User: A tryptophan sits on one of the strands at this site on the tail fiber protein from Drexlerviridae. How does a nanobody meet it?

Target sequence: MRKLTRDEERFKSCLKKSKSKTIHLSTNGSQLFWYFKDVDQTGWHPETITDLIRDDLIQIRLMVGGGAGVAYYQGITWSK

Starting nanobody: EVQLVESGGGLVQAGGSLRLSCVASGINIKNELMAWYRQPPGNERDWVATISSGITLYADSVKGRFTVSRDNAKNTLYLQMNSLEPEDTATYYCWDFLRNIWGQGTLVTVSS

Folding the sequences together gives this model.
């Protein structure tokens, strides 16, 4: 319904490409970002993800703690 | 009504330690991705530390000095801050990622 930002359009595109439908948490030492490990490594600020969730544009089915240095969310779907 | 309430802030001398607490209500934080952020006076909010199931992450500026942990029985998130520096002066906020919920903040002032 609402117009997507450039970053949100990129997220939607990468989600479509992702086979795992899973985003992973990482850091550059000063900021957190989320990324699809099986797609382009460019990431998103957490606010991009939380805005999509708040506006019911994506749903996340399961949060699972990853191995050393990685946390992730699984089962991401775009709402119709 | 998910609420996060921070406490434990105060005035401390450089080199000192503080432990901040964030008590959660309305959710079980056991497996939630939770973080600490801080806002120095007149500046933007900066990421400090993150805890998730089985993982912790730290900003380079606090690595080795700060430790994030949680007590699931008390539904409470902690930030242990050691070797504090004047640059650590800020209002510290806890944050729940999935729900995008913030606490009201607790002020930490580090004097030289």
């Amino acid at each position: 319904m609402r117009k997507l930002t450039r970053d949100e359009e990129r997220f939607k595109s990468c989600l479509k490409k992702s086979k795992s439908k899973t985003i992973h948490l990482s850091t550059n030492g000063s900021q957190l970002f989320w990324y699809f490990k099986d797609v382009d490594q460019t990431g998103w600020h957490p606010e991009t993800i939380t805005d999509l969730i708040r506006d019911d544009l994506i749903q996340i089915r399961l949060m699972v703690g990853g191995g050393a240095g990685v946390a992730y969310y699984q089962g991401i779907t775009w709402s119709k | 009504e998910v609420q996060l309430v921070e406490s434990g802030g105060g005035l401390v001398q450089a080199g000192g330690s503080l432990r901040l607490s964030c008590v959660a209500s309305g959710i079980n934080i056991k497996n939630e991705l939770m973080a600490w952020y801080r806002q120095p006076p007149g500046n933007e909010r900066d990421w400090v530390a993150t805890i998730s199931s089985g993982i912790t992450l730290y900003a380079d500026s606090v690595k080795g000095r700060f430790t994030v942990s949680r007590d699931n029985a008390k539904n409470t998130l902690y930030l242990q801050m050691n070797s504090l520096e004047p640059e650590d002066t800020a209002t510290y906020y806890c944050w729940d990622f999935l729900r995008n919920i913030w606490g009201q903040g607790t002020l930490v002032t580090v004097s030289s």

Expert: The binder's Leu33 and Phe97 both rest against that residue, target Trp34. Elsewhere, binder Trp47 covers target Thr27 and Ser30 through Leu32, and binder Asp60 makes a backbone hydrogen bond with target Gly29. Numbering is sequential along each chain, not Kabat. All structures and binding effects here are computed rather than measured. Each variant is compared with the incumbent, the best design so far.

User: Binder Leu57, in CDR2, packs on target Leu25. Does the binder attach better after L57Y?

Expert: No, it is predicted to attach far less well. No reliable pose emerges, so contacts cannot explain why. The ring may be hard to accommodate in this version of CDR2.

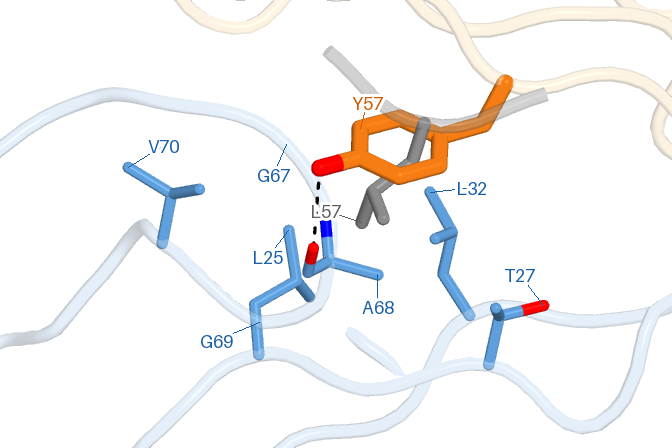
L57Y near target Leu25, Thr27 and Leu32, with the old side chain gray, the new one orange and the target blue. In every panel, a dashed line is a polar contact in that particular model; the description keeps to bonds found in a majority of the models.

User: True or false: L57Q, at that same contact with target Leu25, changes binding very little.

Expert: False; predicted binding deteriorates sharply, again without a dependable pose. A polar amide is plausibly a poor partner for leucine.

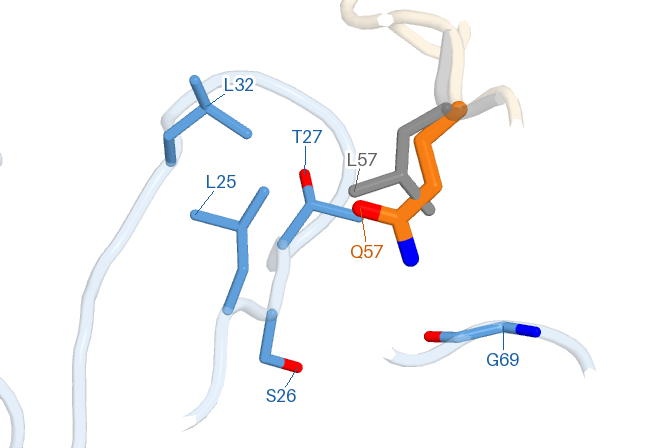
L57Q laid onto the earlier design's pose, near target Leu25 and Thr27.

User: Binder Phe97, in CDR3, touches target Trp34, Pro46, Ile49, Thr50 and Tyr73. What happens with F97Q?

Expert: Binding likely goes down. Glutamine keeps only Trp34, suggesting that a broad nonpolar ring is needed to bridge the target's strands and helix.

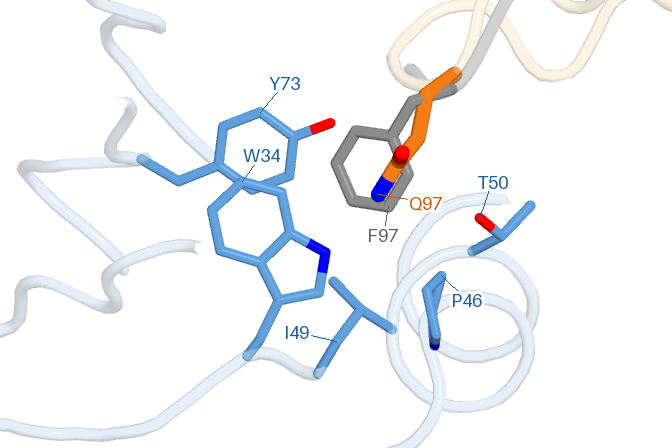
F97Q among target Trp34, Pro46, Ile49, Thr50 and Tyr73.

User: Binder Leu33, in CDR1, lies against target Leu25 and Trp34. Does L33F impair binding?

Expert: Yes, modelled binding is impaired. Phenylalanine keeps both partners and adds target Leu32 and Tyr73, while binder Trp95 reaches target Thr50. Those gains don't explain the decline; perhaps the ring crowds a space that suits leucine.

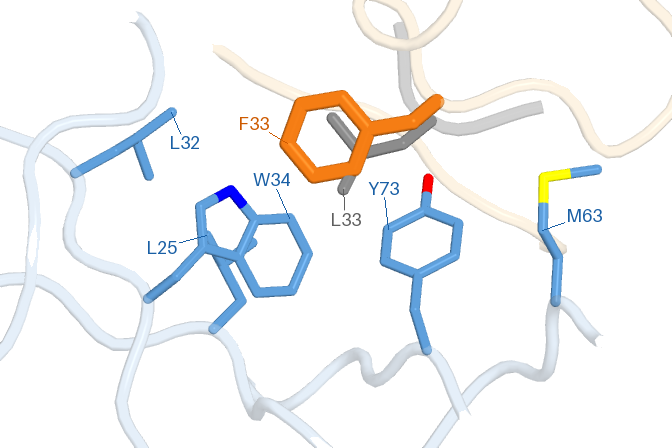
L33F beside target Leu25, Leu32, Trp34 and Tyr73.

User: Binder Asn28 has no steady contact, Ser52 grazes target Ala71, and Ile55 packs on target Gly69, Val70 and Ala71. Characterise N28T, S52A and I55F together.

Expert: Predicted binding is essentially unchanged. Thr28 stays free and Ala52 still only brushes Ala71. Phe55 adds target Leu25, with no evident net benefit. The starting design remains the incumbent.

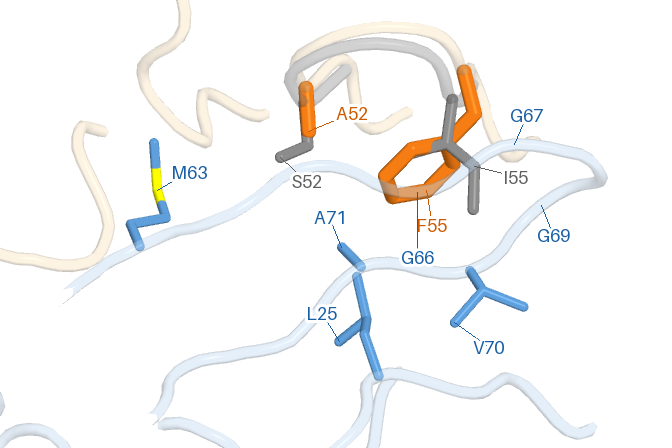
I55F and S52A near target Leu25, Gly69, Val70 and Ala71.

User: Binder Trp95, in CDR3, rests on Pro46 in the target's helix. Does the binder attach better after W95F?

Expert: No, it is expected to attach less well. Phe95 holds no steady contact. Binder Phe97 trades target Trp34 for Leu32, and binder Trp47 and Leu57 lose target Ser30 and Leu25, respectively. The larger indole may both reach the proline and brace its neighbours.

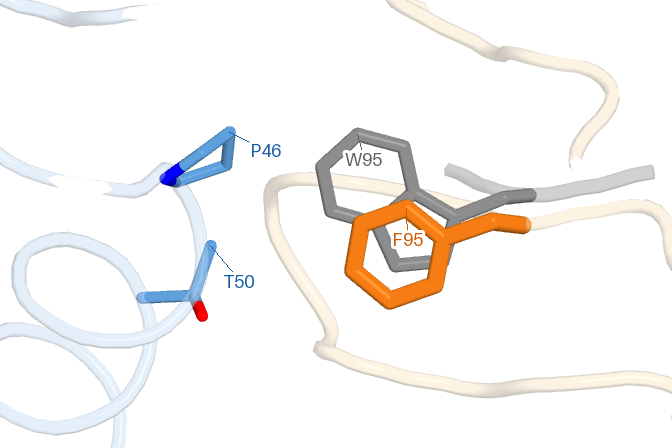
W95F near target Pro46 and Thr50.

User: Binder Leu33, Trp95 and Phe97 together cover target Leu25, Trp34, Tyr73 and the helix. True or false: combining L33W, W95I and F97V changes binding very little.

Expert: False; computed binding deteriorates badly, and no convincing pose remains. Adding bulk in CDR1 while removing two CDR3 rings may spoil the fit, but no single mutation can be blamed.

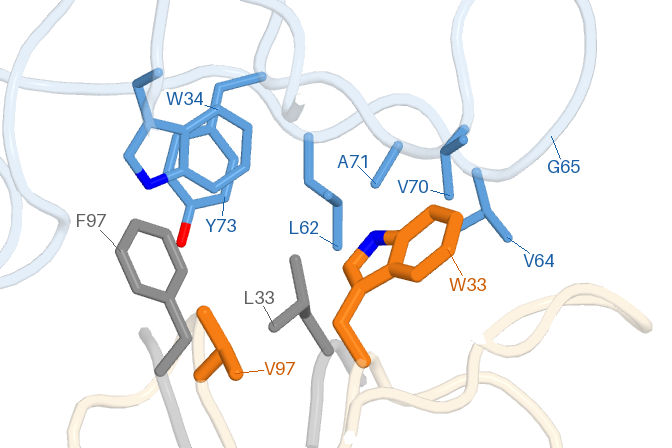
L33W and F97V with target Trp34, Ala71 and Tyr73.

User: Binder Lys30 has no stable contact, Ser52 skims target Ala71, and Ile55 lies on target Gly69 through Ala71. What happens with K30G, S52F and I55V?

Expert: Binding likely goes up, and this variant becomes the incumbent. Phe52 packs on target Trp34, Met63, Ala71, Tyr72 and Tyr73, and binder Leu98 gains Tyr73. Gly30 makes no steady contact, and Val55 keeps isoleucine's partners. Filling a hydrophobic patch with Phe52 is a plausible explanation, though this variant doesn't isolate it.

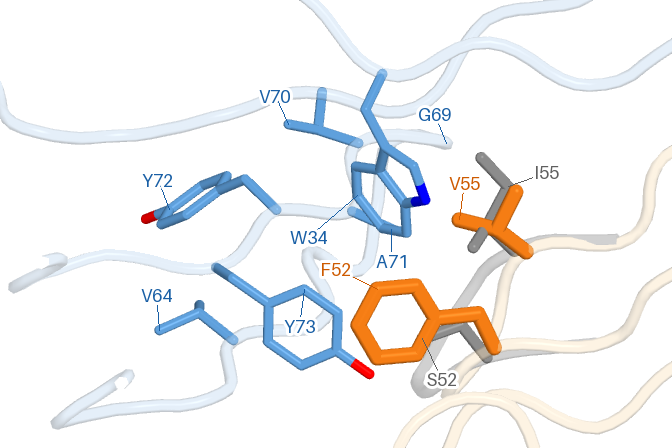
S52F and I55V beside target Trp34, Val70, Ala71, Tyr72 and Tyr73.

User: Binder Leu98, in CDR3, now sits against target Met63 and Tyr73. Does L98D impair binding?

Expert: Yes, severely, according to the prediction. Asp98 hydrogen-bonds to Tyr73 but leaves Met63, and binder Phe52 slips from target Tyr72 and Tyr73 toward Val64. The bond probably cannot repay the lost packing and the cost of a charge on a greasy surface.

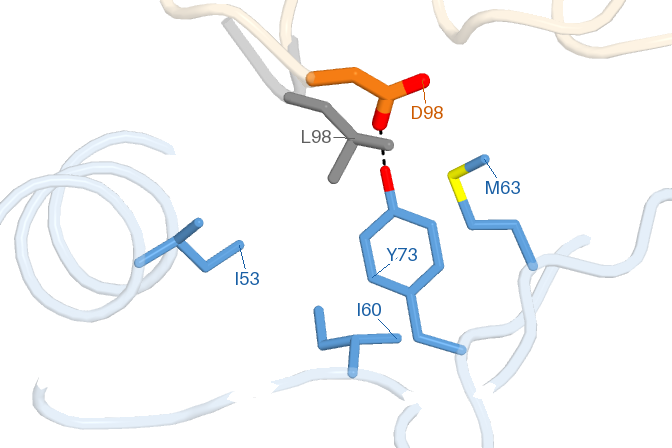
L98D near target Ile53, Ile60, Met63 and Tyr73.

User: Binder Ser53, in CDR2, touches target Gly65. Characterise the outcome of S53A.

Expert: Predicted binding stays about the same, and the incumbent stands. Ala53 has no steady contact, so serine's hydroxyl and its touch on Gly65 seem to contribute little.

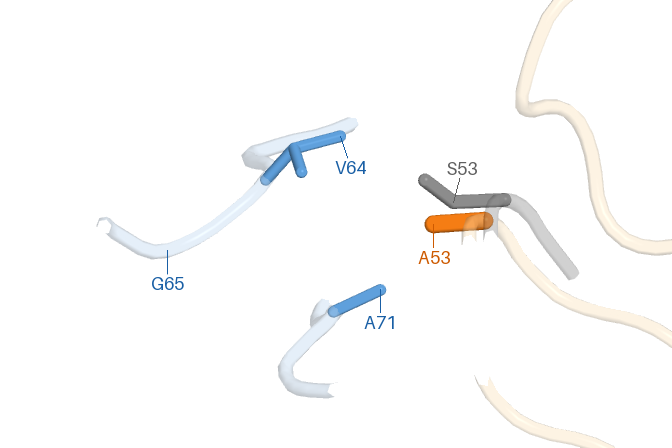
S53A near target Val64, Gly65 and Ala71.

User: Binder Glu32 packs on target Met63, Ser53 on Gly65, and Phe52 on the patch around Trp34 and Tyr73. Does the binder attach better after E32F, F52I and S53H?

Expert: No, it is predicted to attach much less well. Phe32 and His53 keep the old partners, but Ile52 retains only Ala71 and Tyr73, and binder Leu98 loses Tyr73. Losing the ring at 52 looks costly, although the other mutations may contribute.

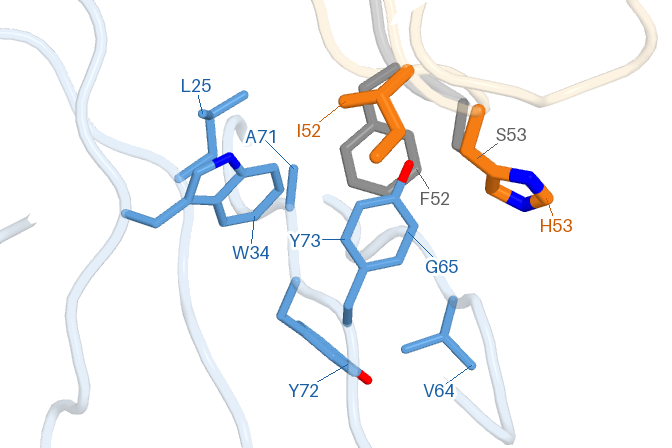
F52I and S53H near target Trp34, Gly65, Ala71 and Tyr73.

User: Back to binder Trp95, on target Pro46. True or false: W95Y changes binding very little.

Expert: False; modelled binding deteriorates greatly. Tyr95 finds no steady partner, binder Phe97 loses target Trp34 and Ile49, and binder Phe52 loses target Tyr72. New contacts elsewhere apparently don't compensate. As with phenylalanine, a single ring seems too small.

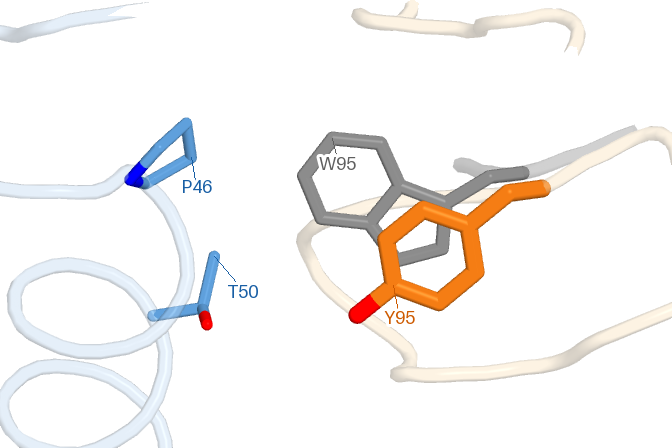
W95Y near target Pro46 and Thr50.

User: Binder Phe97 still spans target Trp34, Tyr73 and the helix. What happens with F97I?

Expert: Binding likely goes down a long way. Ile97 only grazes target Leu32, Pro46 and Thr50. Binder Phe52 slides off target Tyr72 and Tyr73, and binder Leu57 leaves target Leu25. Hydrophobicity alone seems insufficient without the ring's reach and flat shape.

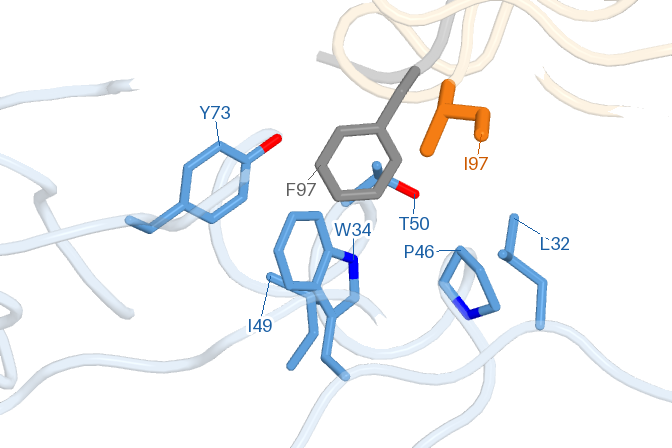
F97I among target Leu32, Trp34, Pro46, Thr50 and Tyr73.

User: Binder Ser53 still lies against target Gly65. Does S53G impair binding?

Expert: No, it improves predicted binding, giving a new incumbent. Gly53 only brushes target Met63 and Gly66, so packing doesn't explain the gain. Since alanine made little difference, glycine's backbone freedom or lack of a side chain may let CDR2 settle against the target's glycine-rich loop.

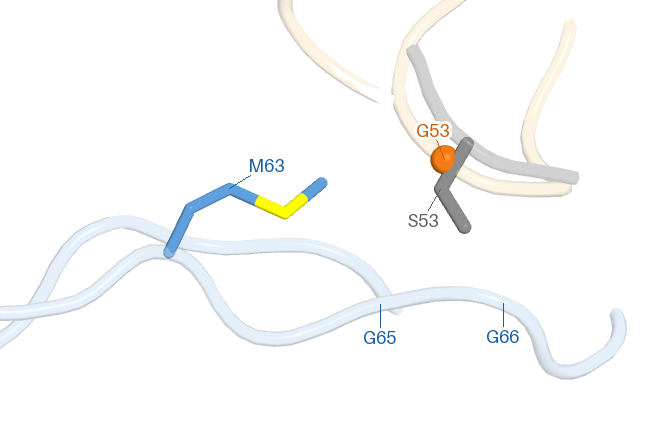
S53G near target Met63, Gly65 and Gly66.

User: Binder Leu57 packs on target Leu25 in this incumbent too. Characterise the outcome of L57Y here.

Expert: Improved binding is predicted, and the mutation is carried forward. Tyr57 keeps Leu25, which binder Phe52 now also reaches. Binder Thr50 gains target Leu32, and binder Gly54 forms a backbone hydrogen bond with target Gly69. The same mutation fares very poorly in the starting design, so the remodelled CDR2 probably lets the ring fit.

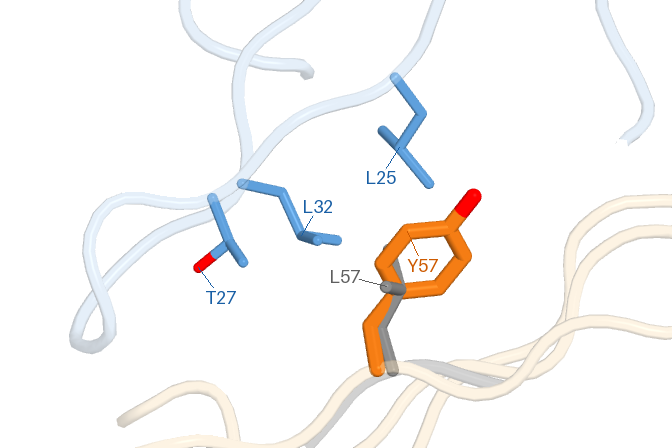
L57Y beside target Leu25, Thr27 and Leu32.

User: Binder Glu32 now hydrogen-bonds to target Tyr73, Tyr57 rests on Leu25, and Phe97 bridges Trp34 and the helix. Does the binder attach better after E32D, Y57W and F97I?

Expert: No, it is expected to attach far less well, and the pose shifts. The shorter Asp32 loses the hydrogen bond, Trp57 moves to target Thr27, and Ile97 merely skims target Leu32 and Thr50. Binder Phe52 loses target Leu25 and Trp34, and binder Asn31 loses target Met63. F97I is a likely contributor, given its earlier effect alone, but the others' shares are unknown.

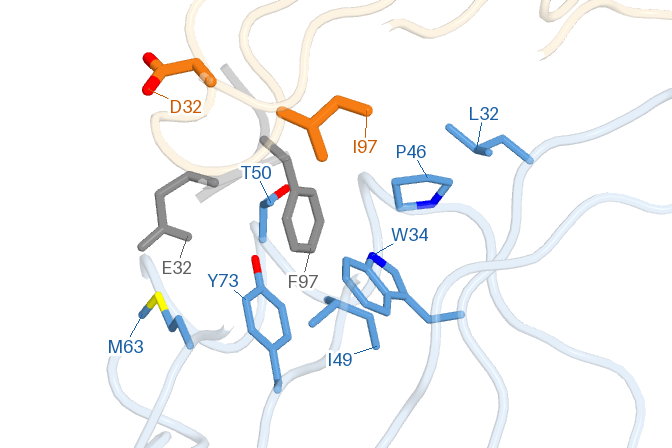
F97I and E32D near target Leu32, Trp34, Thr50, Met63 and Tyr73.

User: Which design comes out best overall?

Expert: The one carrying K30G, S52F, S53G, I55V and L57Y. It is predicted to bind far better than the start, with a confidently modelled interface.

Final nanobody: EVQLVESGGGLVQAGGSLRLSCVASGINIGNELMAWYRQPPGNERDWVATIFGGVTYYADSVKGRFTVSRDNAKNTLYLQMNSLEPEDTATYYCWDFLRNIWGQGTLVTVSS

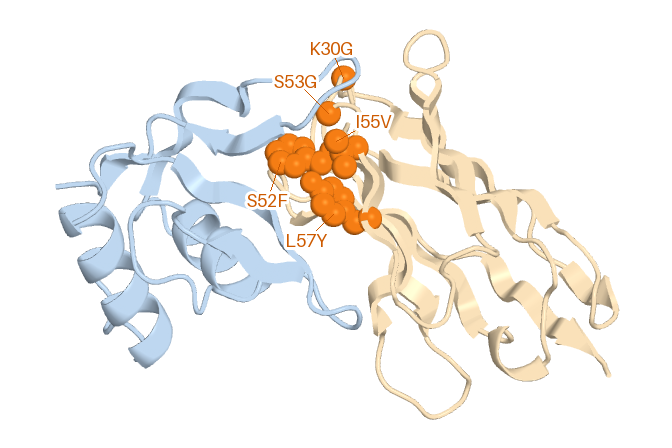
The whole final complex, with the target pale blue, the binder pale orange and side chains that differ from the start as orange spheres.

User: What does this target want from a binder?

Expert: The predictions favor well-fitted hydrophobic cover around target Trp34 and Tyr73. On the binder, that means phenylalanine at 97 bridging to the helix, tryptophan at 95 on target Pro46, and leucines at 33 and 98. Phenylalanine at 52 appears to fill the patch toward target Met63, though it is never tested alone. Glycine suits binder position 53, and tyrosine suits 57, against target Leu25, but only in the remodelled design. Binder Trp47, Asp60 and Glu32 also hold contacts in the final model, though their individual value is untested.

The predictions argue against smaller side chains at binder 95 or 97, extra bulk at 33, glutamine at 57 and aspartate at 98. They also warn that more contacts need not mean a better fit, and that a mutation's effect can depend on its neighbours.